Student: The target is Gp65 from Burkholderia: MSEIACIELSSVPEPLRAIAASRVDDVSGDRLVAFTGCPVIGREADHGEIEFSFPRGVDLRESFIDWMLYWGIPFRVFM

The starting antibody Fv, numbered sequentially along each chain, is: VH: QVQLVQSGAEVKKPGASVKVSCKASGYTFTGFGMHWVRQAPGQGLEWMGWIYILFGHTNYAQKVQGRVTMTADTSTSTAYMDLRSLRSDDTAVYYCARWDLFLGLDVWGQGTTVTVSS VL: DIVMTQTPLSLSVTPGQPASISCKSSQSVSDFDTYNLLYWYLQKPGQPPQLLIYEASYRFSGVPDRFSGSGSGTDFTLKISRVEAEDVGIYYCMQALELPFTFGQGTKVEIK

This is the structural model for those sequences.
């Protein structure tokens, strides 16, 4: 089971929210979100949360963590 | 209108270095990763590495680790690939390509031919 | 590293006929078990690669609907329903699940 990182959308600074790209996946129905400078695609979850598949590879994982830290975005990781 | 324009062709001798530039326009440069992919004559595509421009983080393919440095100048929206200690098997066309999270490597530069010969 | 294997390596196609290219990965290239980080590129003679298909099945803007991608997990297919002269070139699949990004060997498509 892949690890999931979860953030509150409201924790993402408004400038990043305003220019984020999104689309609905035809198969799953999930709304996918791409934030500027973020190396990982998120998907919308219930109650204003965004979930990310937490990267297994160290390089992408570190870049993802650095992006969240740079913008001051609190996150939790679940299995 | 998104464009990546690379520097011109280079002819080098073994042991020399080459620095290829890739100037971006039409988008927010720091919002994307920049990847470098090369293609030796008559061969397939080989990923060389990337730079996460916002933080300057890099990851390089094992084959070129130790000989390559990828950098970016945000003031000119230009990415650079510096390949040192050139060998004849570094002869290739070198491409820069922008990484988009949905689309993948969606915009490619025109390519820079580097020829390494005695 | 994830190894991408394309078959066939070369196709010679009569104009107007279909073509099919297989790409197999050495391990799953799916994210969340649903999003295939698998891309198809066409490199026309003398040109850089150009994106055709992203996430295994979505056509990039401006790509004709005669191109379609399918598959999931480790097995992917690019189909061209009616090959035209402008489709000549080398087709590559690429995975982007993890670094290093890796490409298939390429499939050369020619008109006979």
């Amino acid at each position: 089971m892949s690890e999931i990182a979860c953030i509150e959308l409201s924790s993402v600074p408004e400038p990043l929210r305003a220019i984020a790209a999104s689309r609905v996946d035809d198969v799953s129905g999930d709304r996918l979100v791409a934030f500027t400078g973020c190396p990982v695609i998120g998907r919308e979850a219930d109650h204003g949360e965004i979930e990310f598949s937490f990267p297994r590879g160290v390089d992408l994982r570190e870049s993802f963590i650095d992006w969240m830290l740079y913008w001051g975005i609190p996150f939790r990781v679940f299995m | 209108q998104v464009q990546l324009v690379q520097s011109g062709a280079e002819v080098k001798k073994p042991g020399a270095s080459v620095k290829v530039s890739c100037k971006a326009s039409g988008y927010t440069f720091t919002g994307f990763g920049m990847h470098w992919v090369r293609q030796a004559p008559g061969q397939g595509l080989e990923w060389m590495g990337w730079i996460y421009i916002l933080f300057g983080h890099t990851n390089y393919a094992q084959k070129v680790q130790g000989r390559v440095t990828m950098t970016a100048d945000t003031s000119t929206s230009t990415a650079y690939m510096d390949l040192r200690s050139l060998r004849s098997d570094d002869t290739a066309v070198y491409y820069c390509a922008r990484w988009d999270l949905f689309l993948g490597l969606d915009v490619w530069g025109q390519g820079t031919t580097v020829t390494v010969s005695s | 590293d994830i190894v991408m294997t394309q078959t066939p390596l070369s196709l010679s196609v009569t104009p107007g006929q279909p073509a099919s290219i297989s790409c197999k990965s050495s391990q799953s290239v799916s994210d969340f078990d649903t999003y295939n980080l698998l891309y198809w590129y066409l490199q026309k003679p003398g040109q850089p690669p150009q994106l055709l298909i992203y996430e295994a099945s979505y056509r990039f803007s401006g790509v004709p609907d005669r191109f379609s991608g399918s598959g999931s997990g480790t097995d992917f297919t690019l189909k061209i329903s009616r090959v035209e002269a402008e489709d000549v070139g080398i087709y590559y699949c690429m995975q982007a699940l993890e670094l290093p990004f890796t490409f298939g060997q390429g499939t050369k498509v020619e008109i006979k």

Tutor: All structures and effects here come from computation, not from experiment.

Student: Is L:p.Asp31Tyr, in the light chain, likely to be harmful to binding?

Tutor: No, it is predicted to be beneficial. In CDR-L1, L:Asp31 hydrogen-bonds to target Ser53. Tyrosine lies against target Ile41 and Ser53 and bonds to their backbones, so its larger ring probably covers this patch better. This mutant becomes the running best.

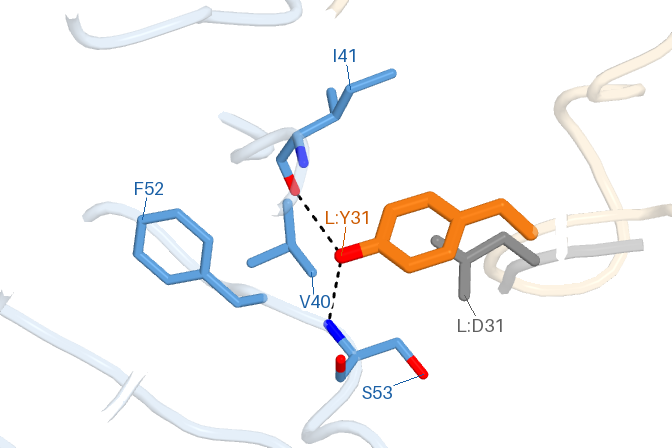
L:p.Asp31Tyr near target Ile41 and Ser53, with the old side chain gray, the new one orange and target residues blue. Each close-up shows one of several predicted models, with close polar atoms joined by dashes; the text counts only contacts that most of the models share.

Student: Is L:p.Leu97Trp bad news for binding?

Tutor: Yes, predicted binding suffers. L:Leu97 in CDR-L3 only grazes target Leu60, and tryptophan merely brushes that residue and Ser53. Meanwhile, L:Tyr58 loses its hold on target Asp26. The bulk may shift the fit without adding useful packing, so leucine stays.

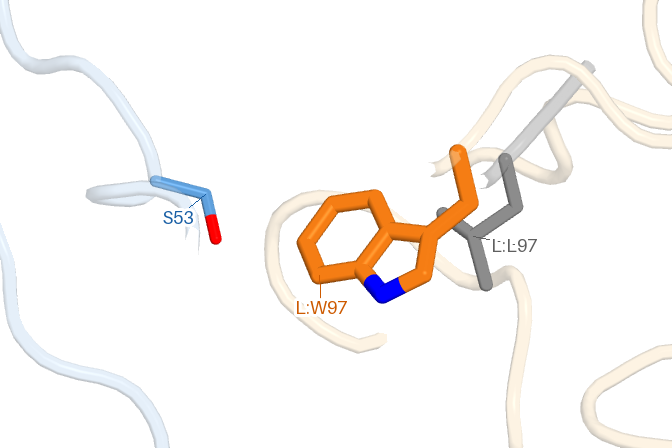
L:p.Leu97Trp near target Ser53.

Student: Does the heavy-chain mutation H:p.Asn59Gly, together with L:p.Tyr31Phe, hurt binding?

Tutor: No, computed binding is essentially unchanged. Glycine in CDR-H2 gives up a hydrogen bond and packing with target Asp59. L:Phe31 loses the backbone bonds but still rests against target Ile41 and Ser53, suggesting that the ring matters more than its hydroxyl. Neither mutation is kept.

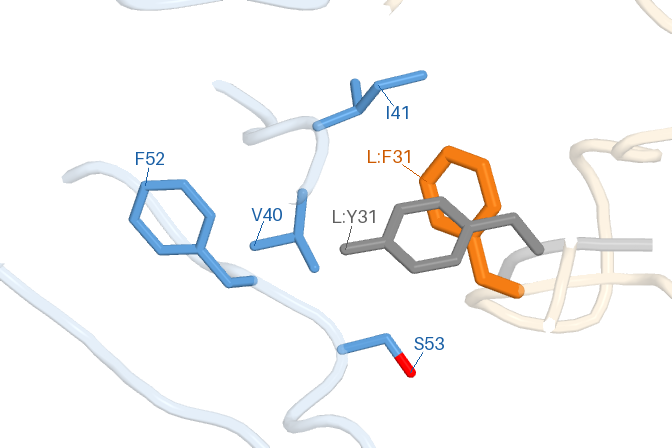
L:p.Tyr31Phe near target Ile41 and Ser53.

Student: How does L:p.Glu55Asp with L:p.Tyr58Phe stack up against the running best?

Tutor: Behind it on predicted binding. In CDR-L2, the shorter L:Asp55 keeps the salt bridge to target Arg23 but sits near the like charge of target Asp25. L:Phe58 still touches target Asp26, yet loses the hydrogen bonds to that residue's backbone and to Arg23. Either mutation could be responsible, and both are dropped.

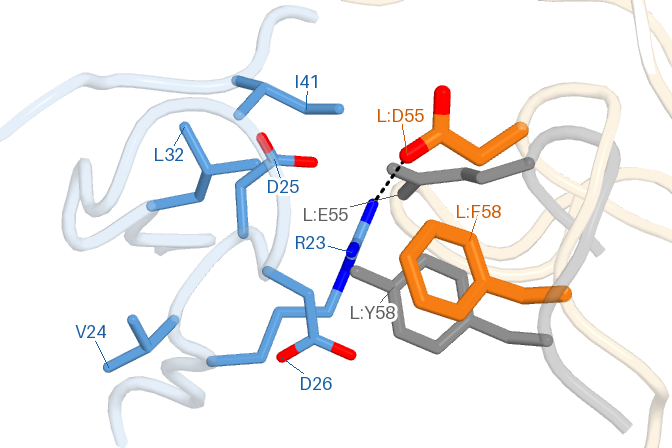
L:p.Glu55Asp and L:p.Tyr58Phe near target Arg23, Asp25 and Asp26.

Student: Should H:p.Phe55Leu with H:p.Phe102Met go into the affinity-maturation round?

Tutor: No; the pair seems to undermine modelled binding. In CDR-H2, H:Leu55 keeps target Asp66 and Tyr70 but loses Trp67. In CDR-H3, H:Met102 retains most of the ring's neighbours but loses target Ala21. Flexible side chains may fill these sites less fully, though their separate effects are unresolved.

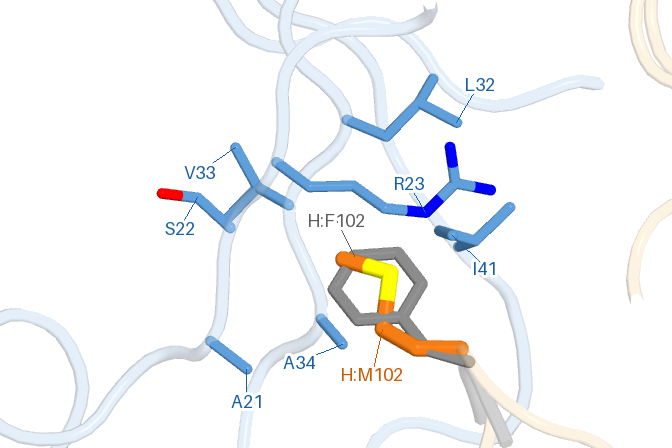
H:p.Phe102Met among target Ala21, Arg23, Leu32 and Ile41.

Student: Is H:p.Tyr52Asn with H:p.Leu54Ile likely to harm binding?

Tutor: No, a benefit is predicted. In CDR-H2, H:Asn52 preserves tyrosine's hydrogen bond to the target Gly37 backbone while shedding its packing against Gly37 and Ser63. H:Leu54 hardly reaches target Trp71, whereas H:Ile54 settles against target Thr36. Together they may fit this target loop more comfortably, and both join the running best.

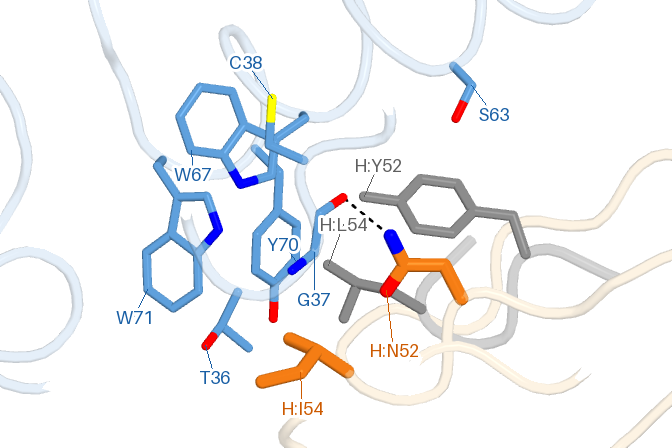
H:p.Tyr52Asn and H:p.Leu54Ile near target Thr36, Gly37, Ser63 and Trp71.

Student: Frankly, is L:p.Phe32Ile with L:p.Tyr35Asn bad news?

Tutor: Yes, predicted binding suffers greatly. L:Phe32 normally nestles among target Ile4, Arg43, Glu51, Phe52 and Ser53, while L:Tyr35 covers target Asp25, Asp30 and Leu32 and hydrogen-bonds to Asp30. The mutant cannot be placed reliably, so its contacts are unknown. Losing both rings plausibly removes an anchor, and the pair is rejected.

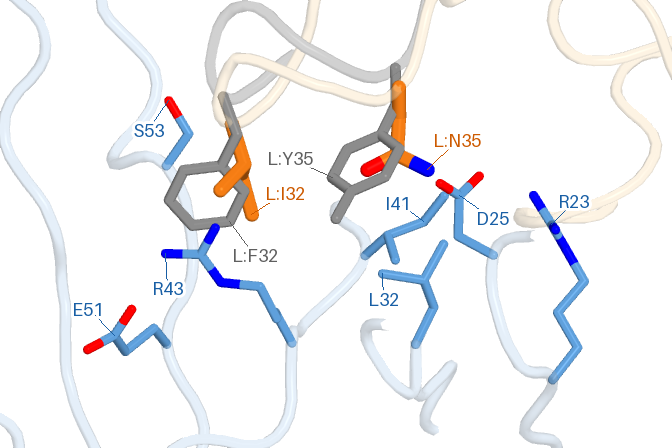
L:p.Phe32Ile and L:p.Tyr35Asn with target Asp25, Leu32, Arg43 and Glu51.

Student: Does H:p.Gly33Phe hurt binding?

Tutor: No, it is predicted to help. H:Gly33 in CDR-H1 has no lasting contact, while phenylalanine lies across target Gly37, Cys38 and Pro39, apparently filling vacant space. H:Trp99 also gains contact with target Pro39, and H:Trp50 with target Leu60. The mutation is carried forward.

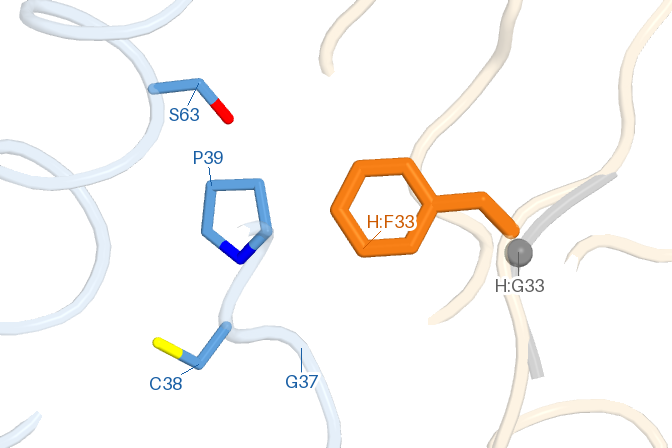
H:p.Gly33Phe near target Gly37, Cys38 and Pro39.

Student: How does H:p.Phe55Ile with L:p.Glu98Asp compare with the running best?

Tutor: Ahead of it on computed binding. H:Ile55 keeps target Trp67 and Tyr70, while H:Ile54 takes over the contact with Trp71. In CDR-L3, L:Glu98 only skims target Leu60, but L:Asp98 hydrogen-bonds to the target Gly57 backbone. H:His57 also gains a bond to target Asp66. Repacking or the new bonds could explain the gain, and both mutations are kept.

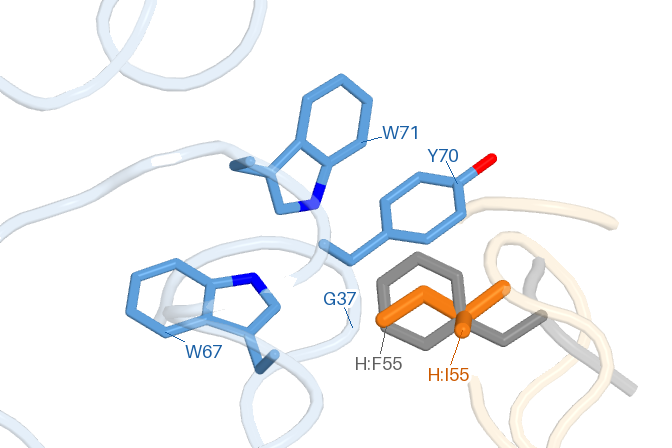
H:p.Phe55Ile near target Trp67, Tyr70 and Trp71.

Student: Should H:p.Asn59Tyr go into affinity maturation?

Tutor: It is optional; predicted binding seems unaffected. Tyrosine keeps asparagine's contact with target Asp59 and adds a hydrogen bond, which may only repay the cost of displacing water. The running best keeps asparagine.

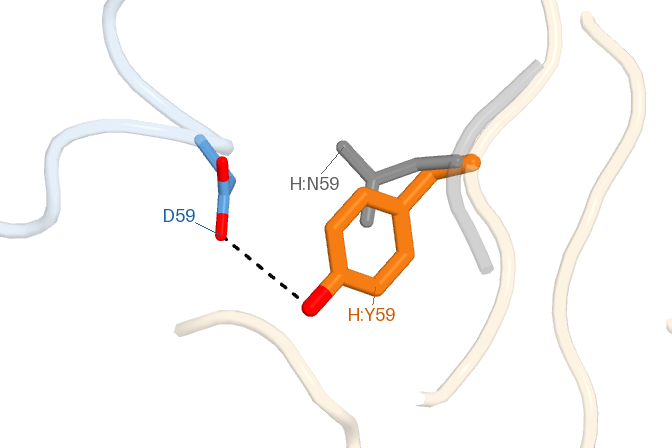
H:p.Asn59Tyr near target Asp59.

Student: Is H:p.Thr30Leu with L:p.Thr34Ser likely to be harmful?

Tutor: No, it is expected to be neutral. Either side chain at H:30 only brushes target Thr36, and L:Ser34 loses a marginal contact with target Ser28. Both positions seem peripheral, and neither mutation is kept.

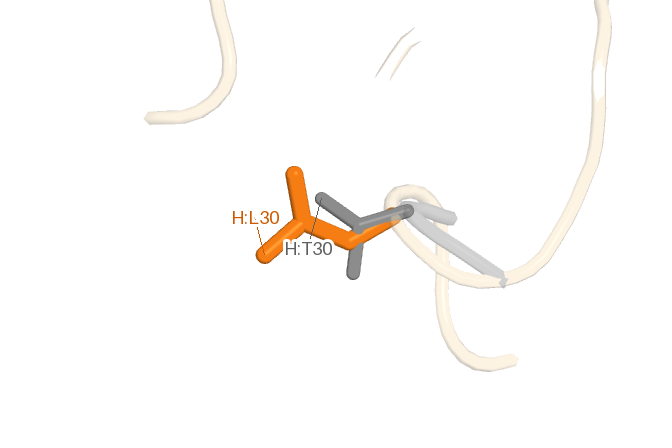
H:p.Thr30Leu, with no target residue close enough to draw.

Student: Is H:p.Ile55Leu bad news for binding?

Tutor: No, the prediction is neutral news. Leucine meets target Trp67 and Tyr70 just as isoleucine does, so this aromatic helix surface appears to accept either. That hints that methionine at H:102 is the liability in the earlier pairing, although the background differs. Isoleucine stays.

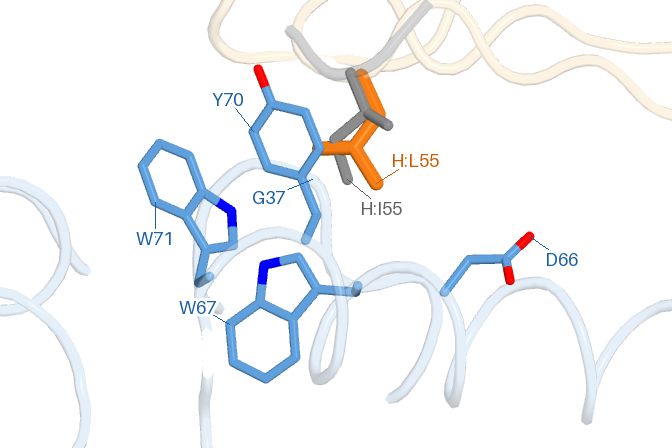
H:p.Ile55Leu near target Trp67 and Tyr70.

Student: Does H:p.Phe102Asn with L:p.Phe32Gly hurt binding?

Tutor: Yes, it hurts modelled binding severely. H:Phe102 spans target Ala21 to Arg23, Leu32 to Ala34, and Ile41; asparagine offers only a hydrogen bond to Arg23. L:Gly32 retains just a faint touch on target Ser53. Stripping both broad patches probably explains the loss, though each mutation's share is unknown. Both phenylalanines stay.

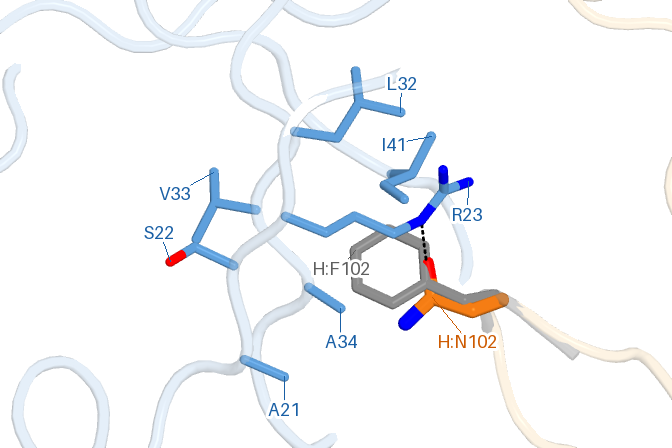
H:p.Phe102Asn among target Ala21, Arg23, Leu32 and Ile41.

Student: How does H:p.Phe102Pro stack up against the running best?

Tutor: Behind it on predicted binding. The ring's extensive packing dwindles to a glancing contact with target Ile41, and proline may also reshape CDR-H3. A new backbone hydrogen bond between H:Gly31 and target Gly37 apparently cannot compensate, so the mutation is dropped.

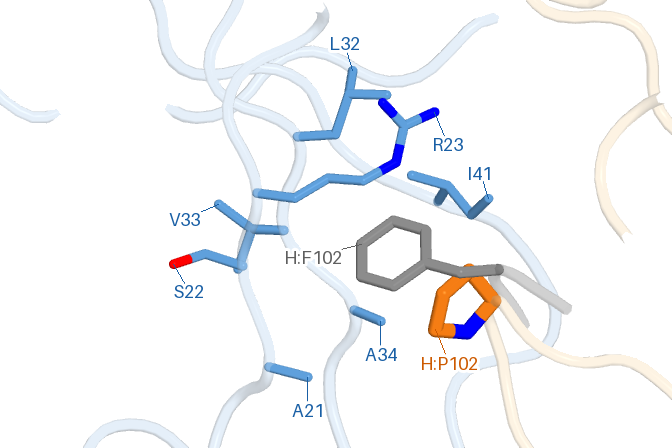
H:p.Phe102Pro with target Arg23, Leu32, Ala34 and Ile41.

Student: Should H:p.Trp99Gly go into affinity maturation?

Tutor: It is optional; computed binding seems unaffected. Glycine removes this CDR-H3 residue's packing against target Pro39. Other binder residues also cover that proline, which may make the tryptophan dispensable. The running best is unchanged.

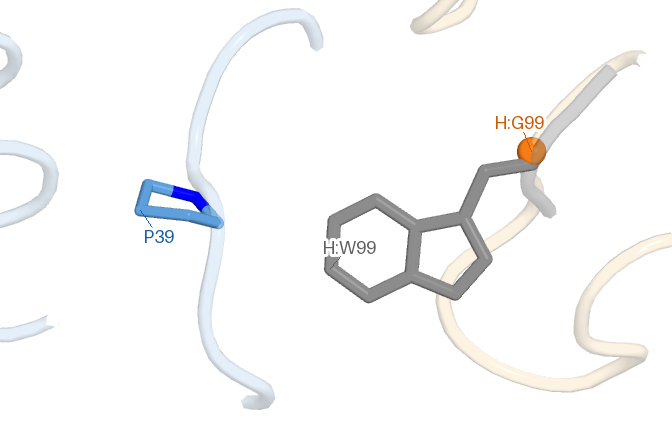
H:p.Trp99Gly near target Pro39.

Student: Which design ranks highest overall?

Tutor: The one carrying H:p.Gly33Phe, H:p.Tyr52Asn, H:p.Leu54Ile, H:p.Phe55Ile, L:p.Asp31Tyr and L:p.Glu98Asp. Its predicted binding is far better than the start's, and its interface is modelled with confidence.

Its sequence is: VH: QVQLVQSGAEVKKPGASVKVSCKASGYTFTGFFMHWVRQAPGQGLEWMGWINIIIGHTNYAQKVQGRVTMTADTSTSTAYMDLRSLRSDDTAVYYCARWDLFLGLDVWGQGTTVTVSS VL: DIVMTQTPLSLSVTPGQPASISCKSSQSVSYFDTYNLLYWYLQKPGQPPQLLIYEASYRFSGVPDRFSGSGSGTDFTLKISRVEAEDVGIYYCMQALDLPFTFGQGTKVEIK

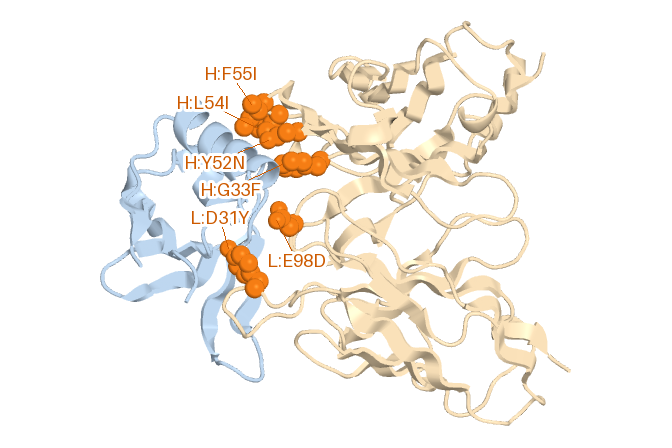
The whole final complex, with the target pale blue, the binder pale orange and side chains that differ from the start as orange spheres.

Student: What does this target want from a binder?

Tutor: The predictions favor aromatic rings with a broad surface to lie against: H:Phe102 on the target strands around Ala21 and Leu32, H:Phe33 over the target loop from Gly37 to Pro39, and a ring at L:31 beside target Ile41 and Ser53. L:Phe32 and L:Tyr35 also appear to carry the interface, though that evidence comes from paired mutations.

Around them, isoleucine or leucine suits H:55 against target Trp67 and Tyr70. Paired results also favor H:Asn52 with H:Ile54, L:Asp98 alongside H:Ile55, and retaining L:Glu55 with L:Tyr58 near target Arg23 and Asp25. H:30, H:59, H:99 and L:34 seem tolerant of the changes tried.

The predictions argue against replacing H:Phe102, removing the rings at L:32 and L:35 together, or putting tryptophan at L:97. An extra hydrogen bond alone, as at H:59, need not improve predicted binding.